# Editing a nanobody against a Blastopirellula sensor kinase

The target is a sensor histidine kinase/response regulator from Blastopirellula.

Target sequence: MDRRVLLIEDNPLDQLLAATILRKNGYVVKIVDDGRDALERVAGGEVFDIILVDYELPTLNGIEVTYELRLLGFRRSIVAVSAGSEAELISDWRDAGCCDFLAKPYLPRQLRELVNQTLIRRSARRPMALAWQLTDLRT

Starting nanobody, numbered sequentially rather than by an antibody scheme: QVQLVESGGGLVQAGGSLRLSCAASGITLSDYSVAWYRQDPGKQRALVARITLLGSTQYDDSVKGRFTISRDNAKNTVHLQMNSLKPEDTAVYYCNAANYRSRDDYWGQGTQVTVSS

Backbone model:
Amino acid sequence: MDRRVLLIEDNPLDQLLAATILRKNGYVVKIVDDGRDALERVAGGEVFDIILVDYELPTLNGIEVTYELRLLGFRRSIVAVSAGSEAELISDWRDAGCCDFLAKPYLPRQLRELVNQTLIRRSARRPMALAWQLTDLRT
Amino acid sequence: QVQLVESGGGLVQAGGSLRLSCAASGITLSDYSVAWYRQDPGKQRALVARITLLGSTQYDDSVKGRFTISRDNAKNTVHLQMNSLKPEDTAVYYCNAANYRSRDDYWGQGTQVTVSS
Repeated sequence: MDRRVLLIEDNPLDQLLAATILRKNGYVVKIVDDGRDALERVAGGEVFDIILVDYELPTLNGIEVTYELRLLGFRRSIVAVSAGSEAELISDWRDAGCCDFLAKPYLPRQLRELVNQTLIRRSARRPMALAWQLTDLRT
Repeated sequence: QVQLVESGGGLVQAGGSLRLSCAASGITLSDYSVAWYRQDPGKQRALVARITLLGSTQYDDSVKGRFTISRDNAKNTVHLQMNSLKPEDTAVYYCNAANYRSRDDYWGQGTQVTVSS
């Protein structure tokens, strides 16, 4: 079912926190610490129901990784989990194809509920991420 | 001025091979996610293959195992090696180079590939 999470996070403590919360709630969590591994997995056809992406990553930042994931055709939810929530960055996240945002630091309940609601909403109806449609560069 | 120029298209019999090249001027292709798209008459462009900024590759299911995308950064080009061509591969093939940070989305003029039975 909709339980496979890709966590793109290079900070070991942030990895442990998110993975512990999600695994306790029945999610299967794959952790990668840079965008290269994430892009390779998605390009190779590995299936994820939701991607959680931090801004601070090696080589490409999380906004750039989000954009590349959308170019690869990943159509499910991508959620930013980031310390910064400045209005200009939120716009850049949306333009890249991000669906929602969770500011660090967060309470365990906030992550759990956001992921649950994101997957329930997608399961009940087709994705309504208009930003993805507007940023589809293949057209 | 940025320009993407496709070459290597043409007429080939089914089962044959072609090698498409996308040469760029005015930009450095290694800074771009580069893709090949193809377009049948009256249809929208469809992704054929992509090579990401970090070198990961993706292929449409209809071409997996037959087509290979690669970069030649020294020559500022991207190639599409097309083997075991089928009549269904007949289309205009376009090169696309995209980068989110610069907001660039460049397209070439296209090159015709015709596969005869």

All structures and outcomes here are computed predictions, not measurements.

## Candidate 1

Problem: In the binder, T52 rests against target L72, R101 forms a salt bridge with target E64, and D105 has no steady partner. Claim: T52V/R101V/D105E is predicted to bind better than the starting design, the current baseline. Agree or disagree?

Solution: Disagree; it is predicted to bind worse and is dropped. No reliable binding arrangement emerges, possibly because valine cannot replace arginine's charge pairing.

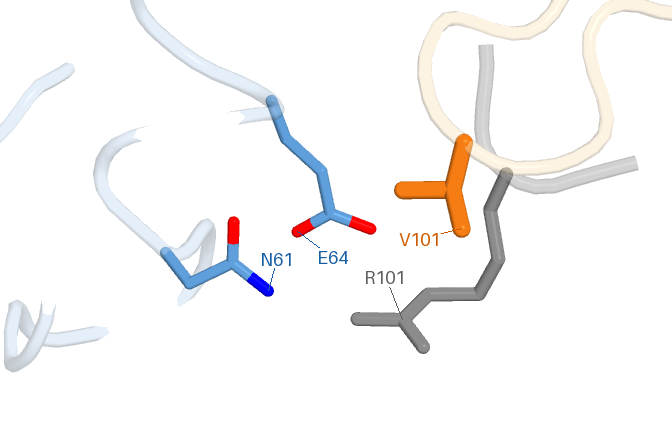
R101V overlaid on the baseline pose, with the old side chain gray, the new one orange, and target N61 and E64 blue. In every panel, a dashed line is a polar contact in that particular model; the text goes by what most predictions agree on, which may be fewer bonds.

## Candidate 2

Problem: Binder L53 touches target L60 and E68, S56 meets target L39 and E40, and R103 pairs with target D92 and D95. Is L53F/S56F/R103Y expected to keep, gain or lose binding?

Solution: It is likely to lose binding, so the baseline stays. Its placement is uncertain. The phenylalanines may crowd the binder's CDR2 loop, while tyrosine gives up the charge facing the aspartates.

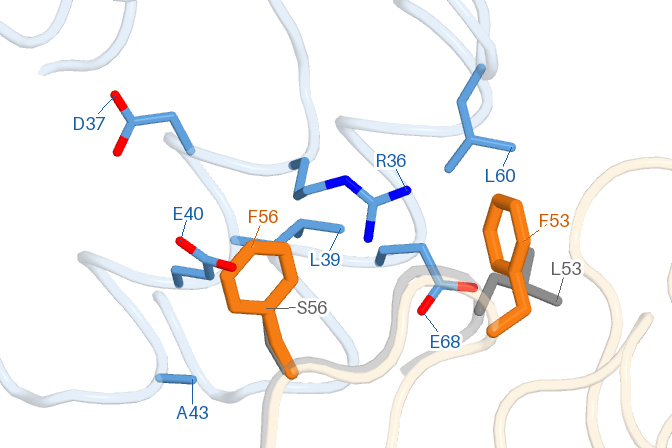
S56F and L53F overlaid near target L39, E40, L60 and E68.

## Candidate 3

Problem: Binder S33 grazes target E68 and L71, T52 contacts target L72, and S56 hydrogen-bonds to the backbone of target E40. Is S33D/T52E/S56Q expected to enhance or reduce affinity?

Solution: It is expected to reduce affinity and is set aside. The new contacts are unresolved, but added carboxylates near target E68 could be repelled.

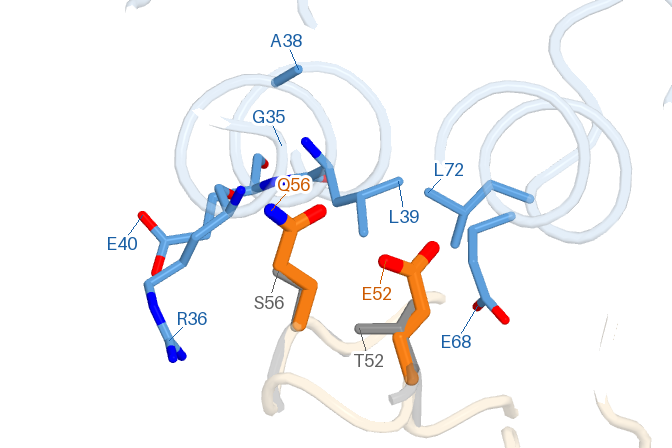
S56Q and T52E overlaid near target L39, E40, E68 and L72.

## Candidate 4

Problem: Binder L54 nestles among target R36, L39, T59 and L60, its backbone hydrogen-bonded to that arginine. Binder S102 has no lasting contact. What does L54Y/S102R do to affinity?

Solution: It lowers predicted affinity, and neither edit is kept. The nanobody cannot be placed with confidence, perhaps because tyrosine fits poorly in the leucine's niche.

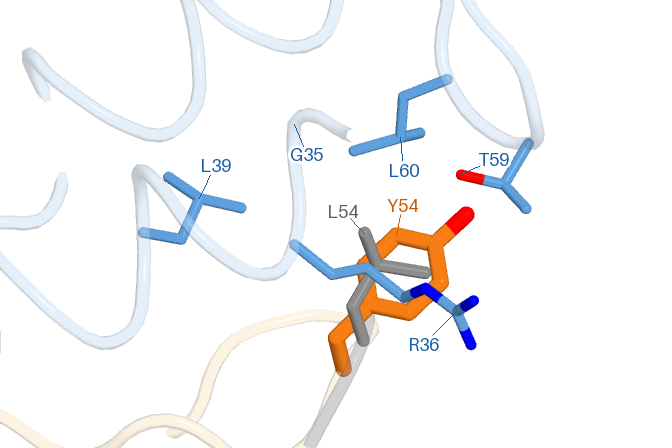
L54Y with target R36, L39, T59 and L60.

## Candidate 5

Problem: Binder L53 lies against target L60 and E68, while A98 only brushes target Y67 and L71. What is the binding outcome of L53Y/A98I?

Solution: A predicted reduction, leaving the baseline in place. Both edits add bulk, so crowding is plausible, though there is no dependable structure to show it.

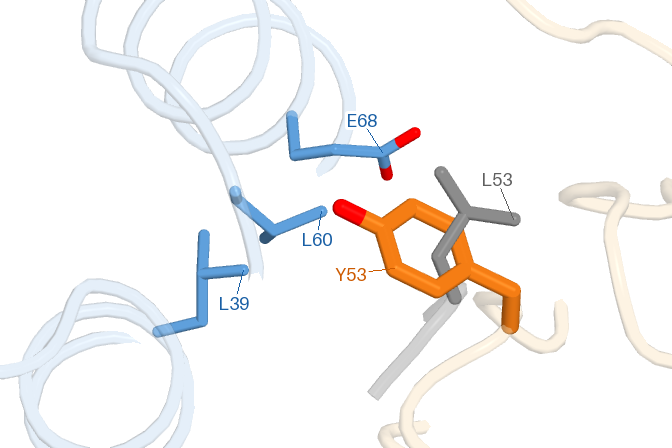
L53Y with target L39, L60 and E68.

## Candidate 6

Problem: Binder Q58 touches target A43 and L72, hydrogen-bonding to the latter's backbone. Binder A98 and D104 both skim target Y67. Does Q58F/A98K/D104L compromise binding?

Solution: Yes, predicted binding is compromised, and the edits are discarded. The complex is poorly defined. A long, charged lysine may be hard to accommodate where alanine sits, but its effect is not isolated.

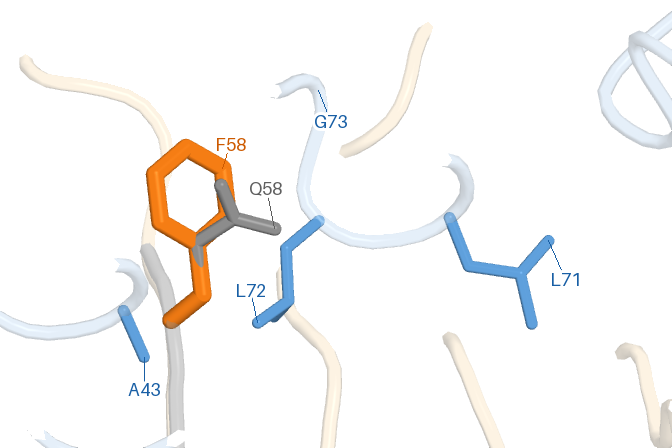
Q58F overlaid near target A43, L71 and L72.

## Candidate 7

Problem: Binder S33 lightly touches target E68 and L71, and R103 forms salt bridges with target D92 and D95. Claim: S33Y/R103N is predicted to bind better than the baseline. Agree or disagree?

Solution: Disagree; modelled binding is worse, and the baseline stands. No clear pose forms. Neutral asparagine cannot keep the salt bridges, and tyrosine may need more room than serine's position offers.

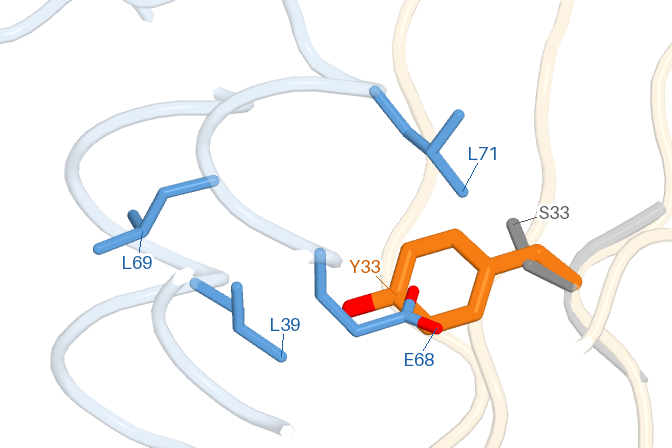
S33Y overlaid near target E68, L69 and L71.

## Candidate 8

Problem: Binder Q58 contacts target A43 and L72. Binder Y100 lies against target I63, Y67, D95 and A96 and hydrogen-bonds to the backbone of target D92. Is Q58I/Y100M expected to keep, gain or lose binding?

Solution: It is likely to gain binding by a wide margin, and it becomes the baseline. Binder I58 leans on target L72, while M100 keeps the tyrosine's packing partners and also presses against target D92.

Both hydrogen bonds to the target backbone disappear, so they seem dispensable. Isoleucine offers a nonpolar partner to a leucine, and flexible methionine may follow the helical surface better than a rigid ring. Either edit, or both, could account for the gain.

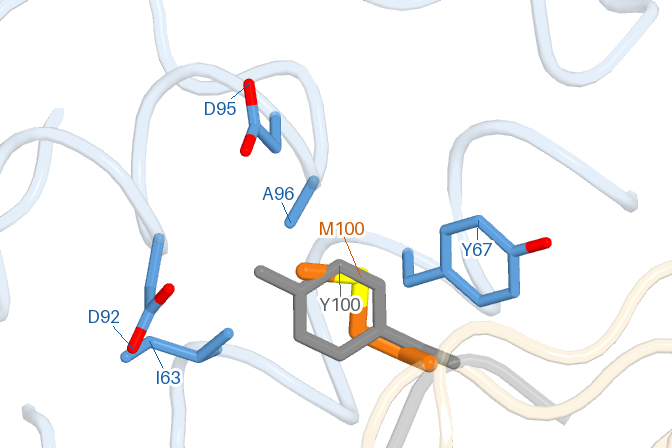
Y100M with target I63, Y67, D92, D95 and A96.

## Candidate 9

Problem: In the new baseline, binder L53 contacts target L60 and E68, and L54 contacts target R36, L39 and L60. Is L53S/L54Y expected to enhance or reduce affinity?

Solution: It is expected to reduce affinity sharply and is not adopted. The binding mode is uncertain. Replacing both leucines may disrupt the nonpolar cover over target L60, though neither edit can be blamed alone.

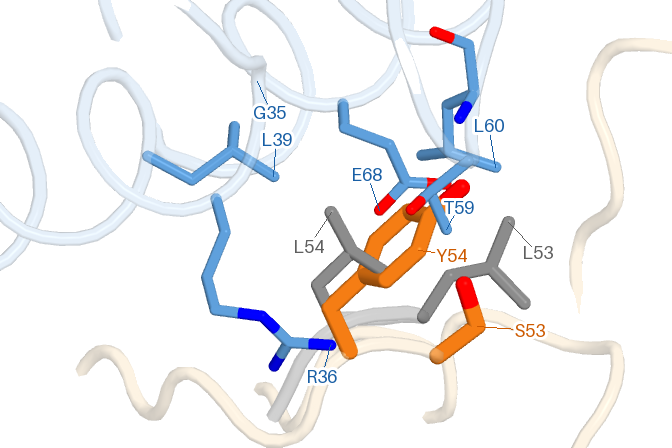
L54Y and L53S overlaid near target R36, L39, L60 and E68.

## Candidate 10

Problem: Binder S56 touches target L39, A98 now rests on target Y67, and M100 covers the patch around target I63 and A96. What does S56R/A98L/M100L do to affinity?

Solution: It greatly lowers predicted affinity, so the baseline remains. No trustworthy contacts emerge. Larger residues at binder positions 56 and 98 may obstruct the approach, and branched leucine may not reproduce methionine's fit.

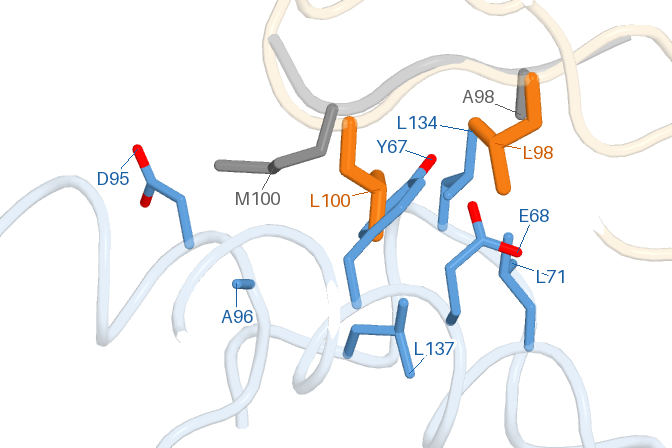
M100L and A98L overlaid near target Y67, L71, D95 and A96.

## Candidate 11

Problem: Binder T52 meets target L72, L54 sits among target R36, L39 and L60, and R103 pairs with target D92 and D95. What is the binding outcome of T52Y/L54V/R103G?

Solution: A large predicted reduction, and nothing carries forward. The nanobody finds no settled position, perhaps because added bulk, a shorter nonpolar side chain and a lost charge disturb separate patches at once.

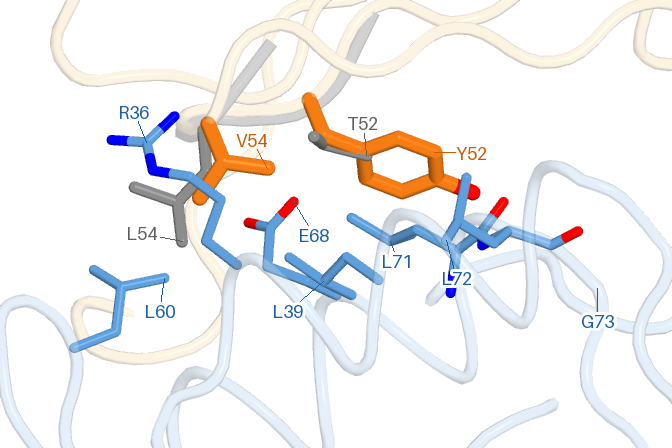
L54V and T52Y overlaid near target R36, L39, L60 and L72.

## Candidate 12

Problem: Binder L53 and L54 both touch target L60, and their backbones hydrogen-bond to target E68 and R36, respectively. Does L53V/L54N compromise binding?

Solution: Yes, modelled binding suffers badly, and the pair is dropped. The geometry is unresolved. Asparagine is close to leucine in size but polar, so it probably suits the target's L39 and L60 poorly.

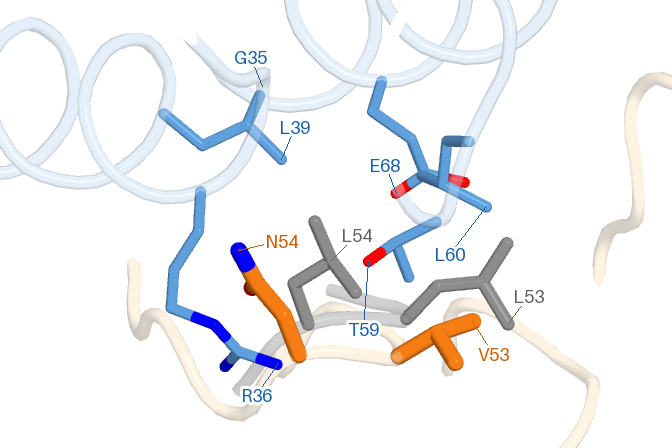
L54N and L53V overlaid near target R36, L39, L60 and E68.

## Candidate 13

Problem: Binder I58 leans on target L72, and R103 bridges target D92 and D95. Claim: I58V/R103A is predicted to bind better than the baseline. Agree or disagree?

Solution: Disagree; it is predicted to bind far worse, and the baseline holds. No convincing complex appears. Alanine cannot form salt bridges, and the shorter valine may reach the target's leucine less well.

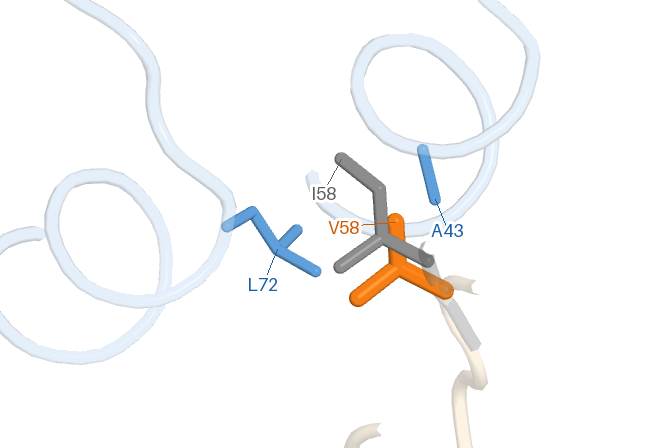
I58V with target A43 and L72.

## Candidate 14

Problem: Binder G55 has no consistent target contact, and D105 only grazes target L134. Is G55A/D105M expected to keep, gain or lose binding?

Solution: It is likely to lose a great deal of binding and is discarded. Its pose is uncertain, and the baseline's contacts do not explain the loss. Glycine may permit a CDR2 turn that alanine strains.

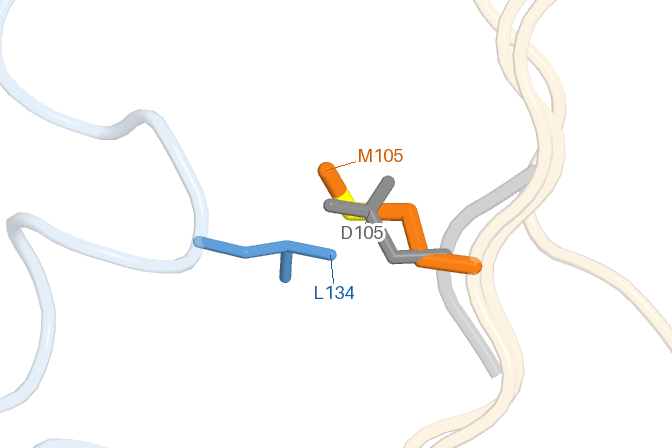
D105M overlaid near target L134.

## Candidate 15

Problem: Binder L53 rests on target L60 and E68, and S56 on target L39. Is L53Y/S56T expected to enhance or reduce affinity?

Solution: It is expected to reduce affinity strongly and is set aside, with no reliable placement. Together with candidates 2 and 5, this suggests that aromatic rings fit poorly at binder position 53, although other edits accompany them each time.

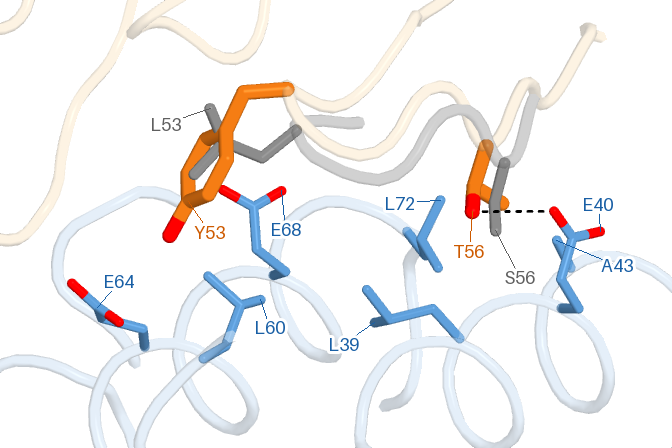
S56T and L53Y with target L39, E40, L60 and E68.

## Candidate 16

Problem: In this baseline, binder S33 hydrogen-bonds to target E68, and T52 touches target L72. What does S33T/T52Y do to affinity?

Solution: It lowers computed affinity substantially, so neither edit is kept. The interface is ill-defined. Threonine retains a hydroxyl, but its extra methyl group or the much larger tyrosine could upset the close fit.

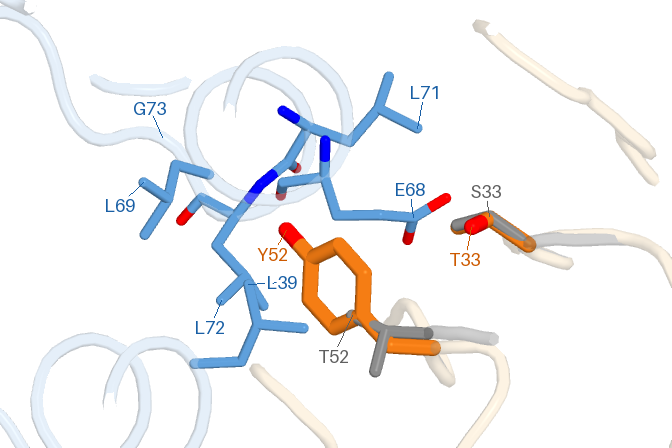
T52Y and S33T overlaid near target E68, L71 and L72.

## Candidate 17

Problem: Binder L54 fits against target R36, L39 and L60, while R103 pairs with target D92 and D95. What is the binding outcome of L54Q/R103N?

Solution: A steep predicted reduction, leaving the baseline unchanged. New contacts cannot be assigned. Neutral amides probably replace neither leucine's nonpolar packing nor arginine's attraction to the aspartates.

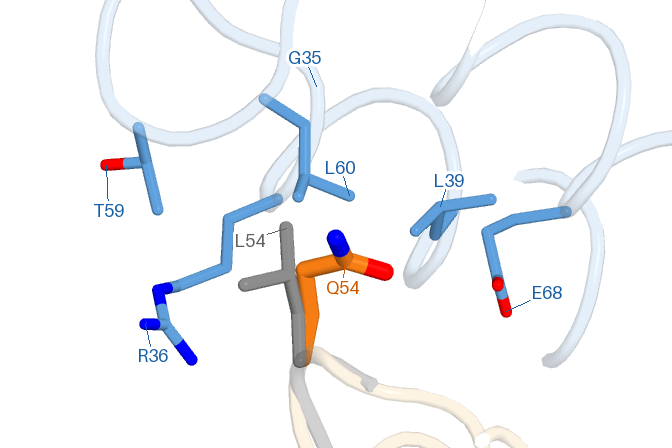
L54Q overlaid near target R36, L39 and L60.

## Candidate 18

Problem: Binder R50 lies against target L71 and hydrogen-bonds to its backbone, T52 touches target L72, and L53 contacts target L60 and E68. Does R50L/T52V/L53S compromise binding?

Solution: It does not; predicted binding is far stronger, and this becomes the baseline. Binder L50 keeps the contact with target L71 without the hydrogen bond, and V52 touches both target E68 and L72. Binder S53 gives up leucine's packing but retains its backbone hydrogen bond to target E68 and adds one from its side chain. Binder S56 also gains contact with target L72.

The likely benefit is better matching, with nonpolar groups facing the target's leucines and a hydroxyl facing its glutamate. No single edit can take the credit. T52V and L53S also appear in unsuccessful candidates 1 and 9, which suggests that the accompanying residues matter.

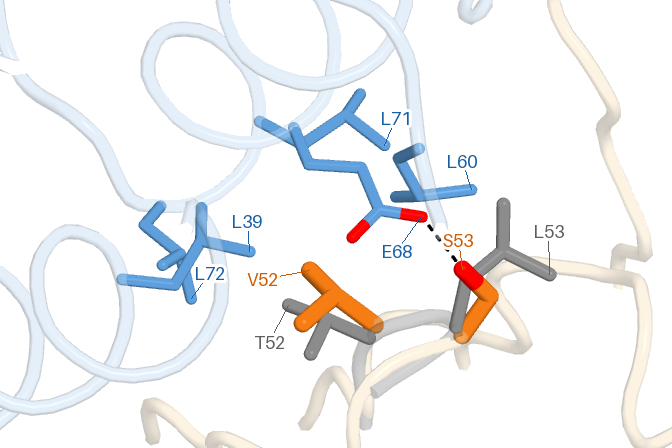
T52V and L53S with target L60, E68, L71 and L72.

## The final design and what the target wants

Candidate 18 is the best design overall. It carries R50L/T52V/L53S/Q58I/Y100M, has a confidently modelled interface, and is predicted to bind far better than the start.

Final sequence: QVQLVESGGGLVQAGGSLRLSCAASGITLSDYSVAWYRQDPGKQRALVALIVSLGSTIYDDSVKGRFTISRDNAKNTVHLQMNSLKPEDTAVYYCNAANMRSRDDYWGQGTQVTVSS

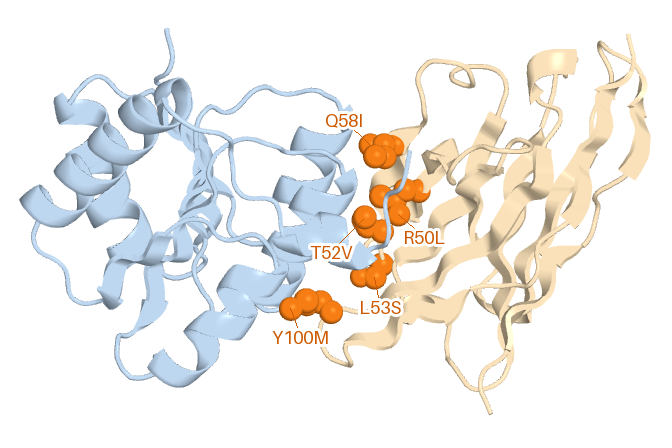
The whole final complex, with the target pale blue, the binder pale orange and side chains that differ from the start as orange spheres.

The predictions favor medium-sized aliphatic side chains in CDR2: binder L50 against target L71, V52 and I58 against target L72, and L54 among target R36, L39 and L60. Small hydroxyl-bearing residues complete this face, with binder S33 and S53 hydrogen-bonding to target E68, and S56 to the backbone of target E40.

In CDR3, they favor a flexible, nonpolar M100 against target I63, Y67, D95 and A96. Positive charges sit beside it, binder R101 pairing with target E64 and R103 with target D92 and D95. The binder's framework residues Y37 and L47 add packing against target D136 and L137.

The predictions disfavor candidates that replace binder L54 or R103, put aromatic rings at positions 52 or 53, or enlarge S33, S56 or A98. Because every candidate combines edits, these are recurring patterns rather than isolated effects.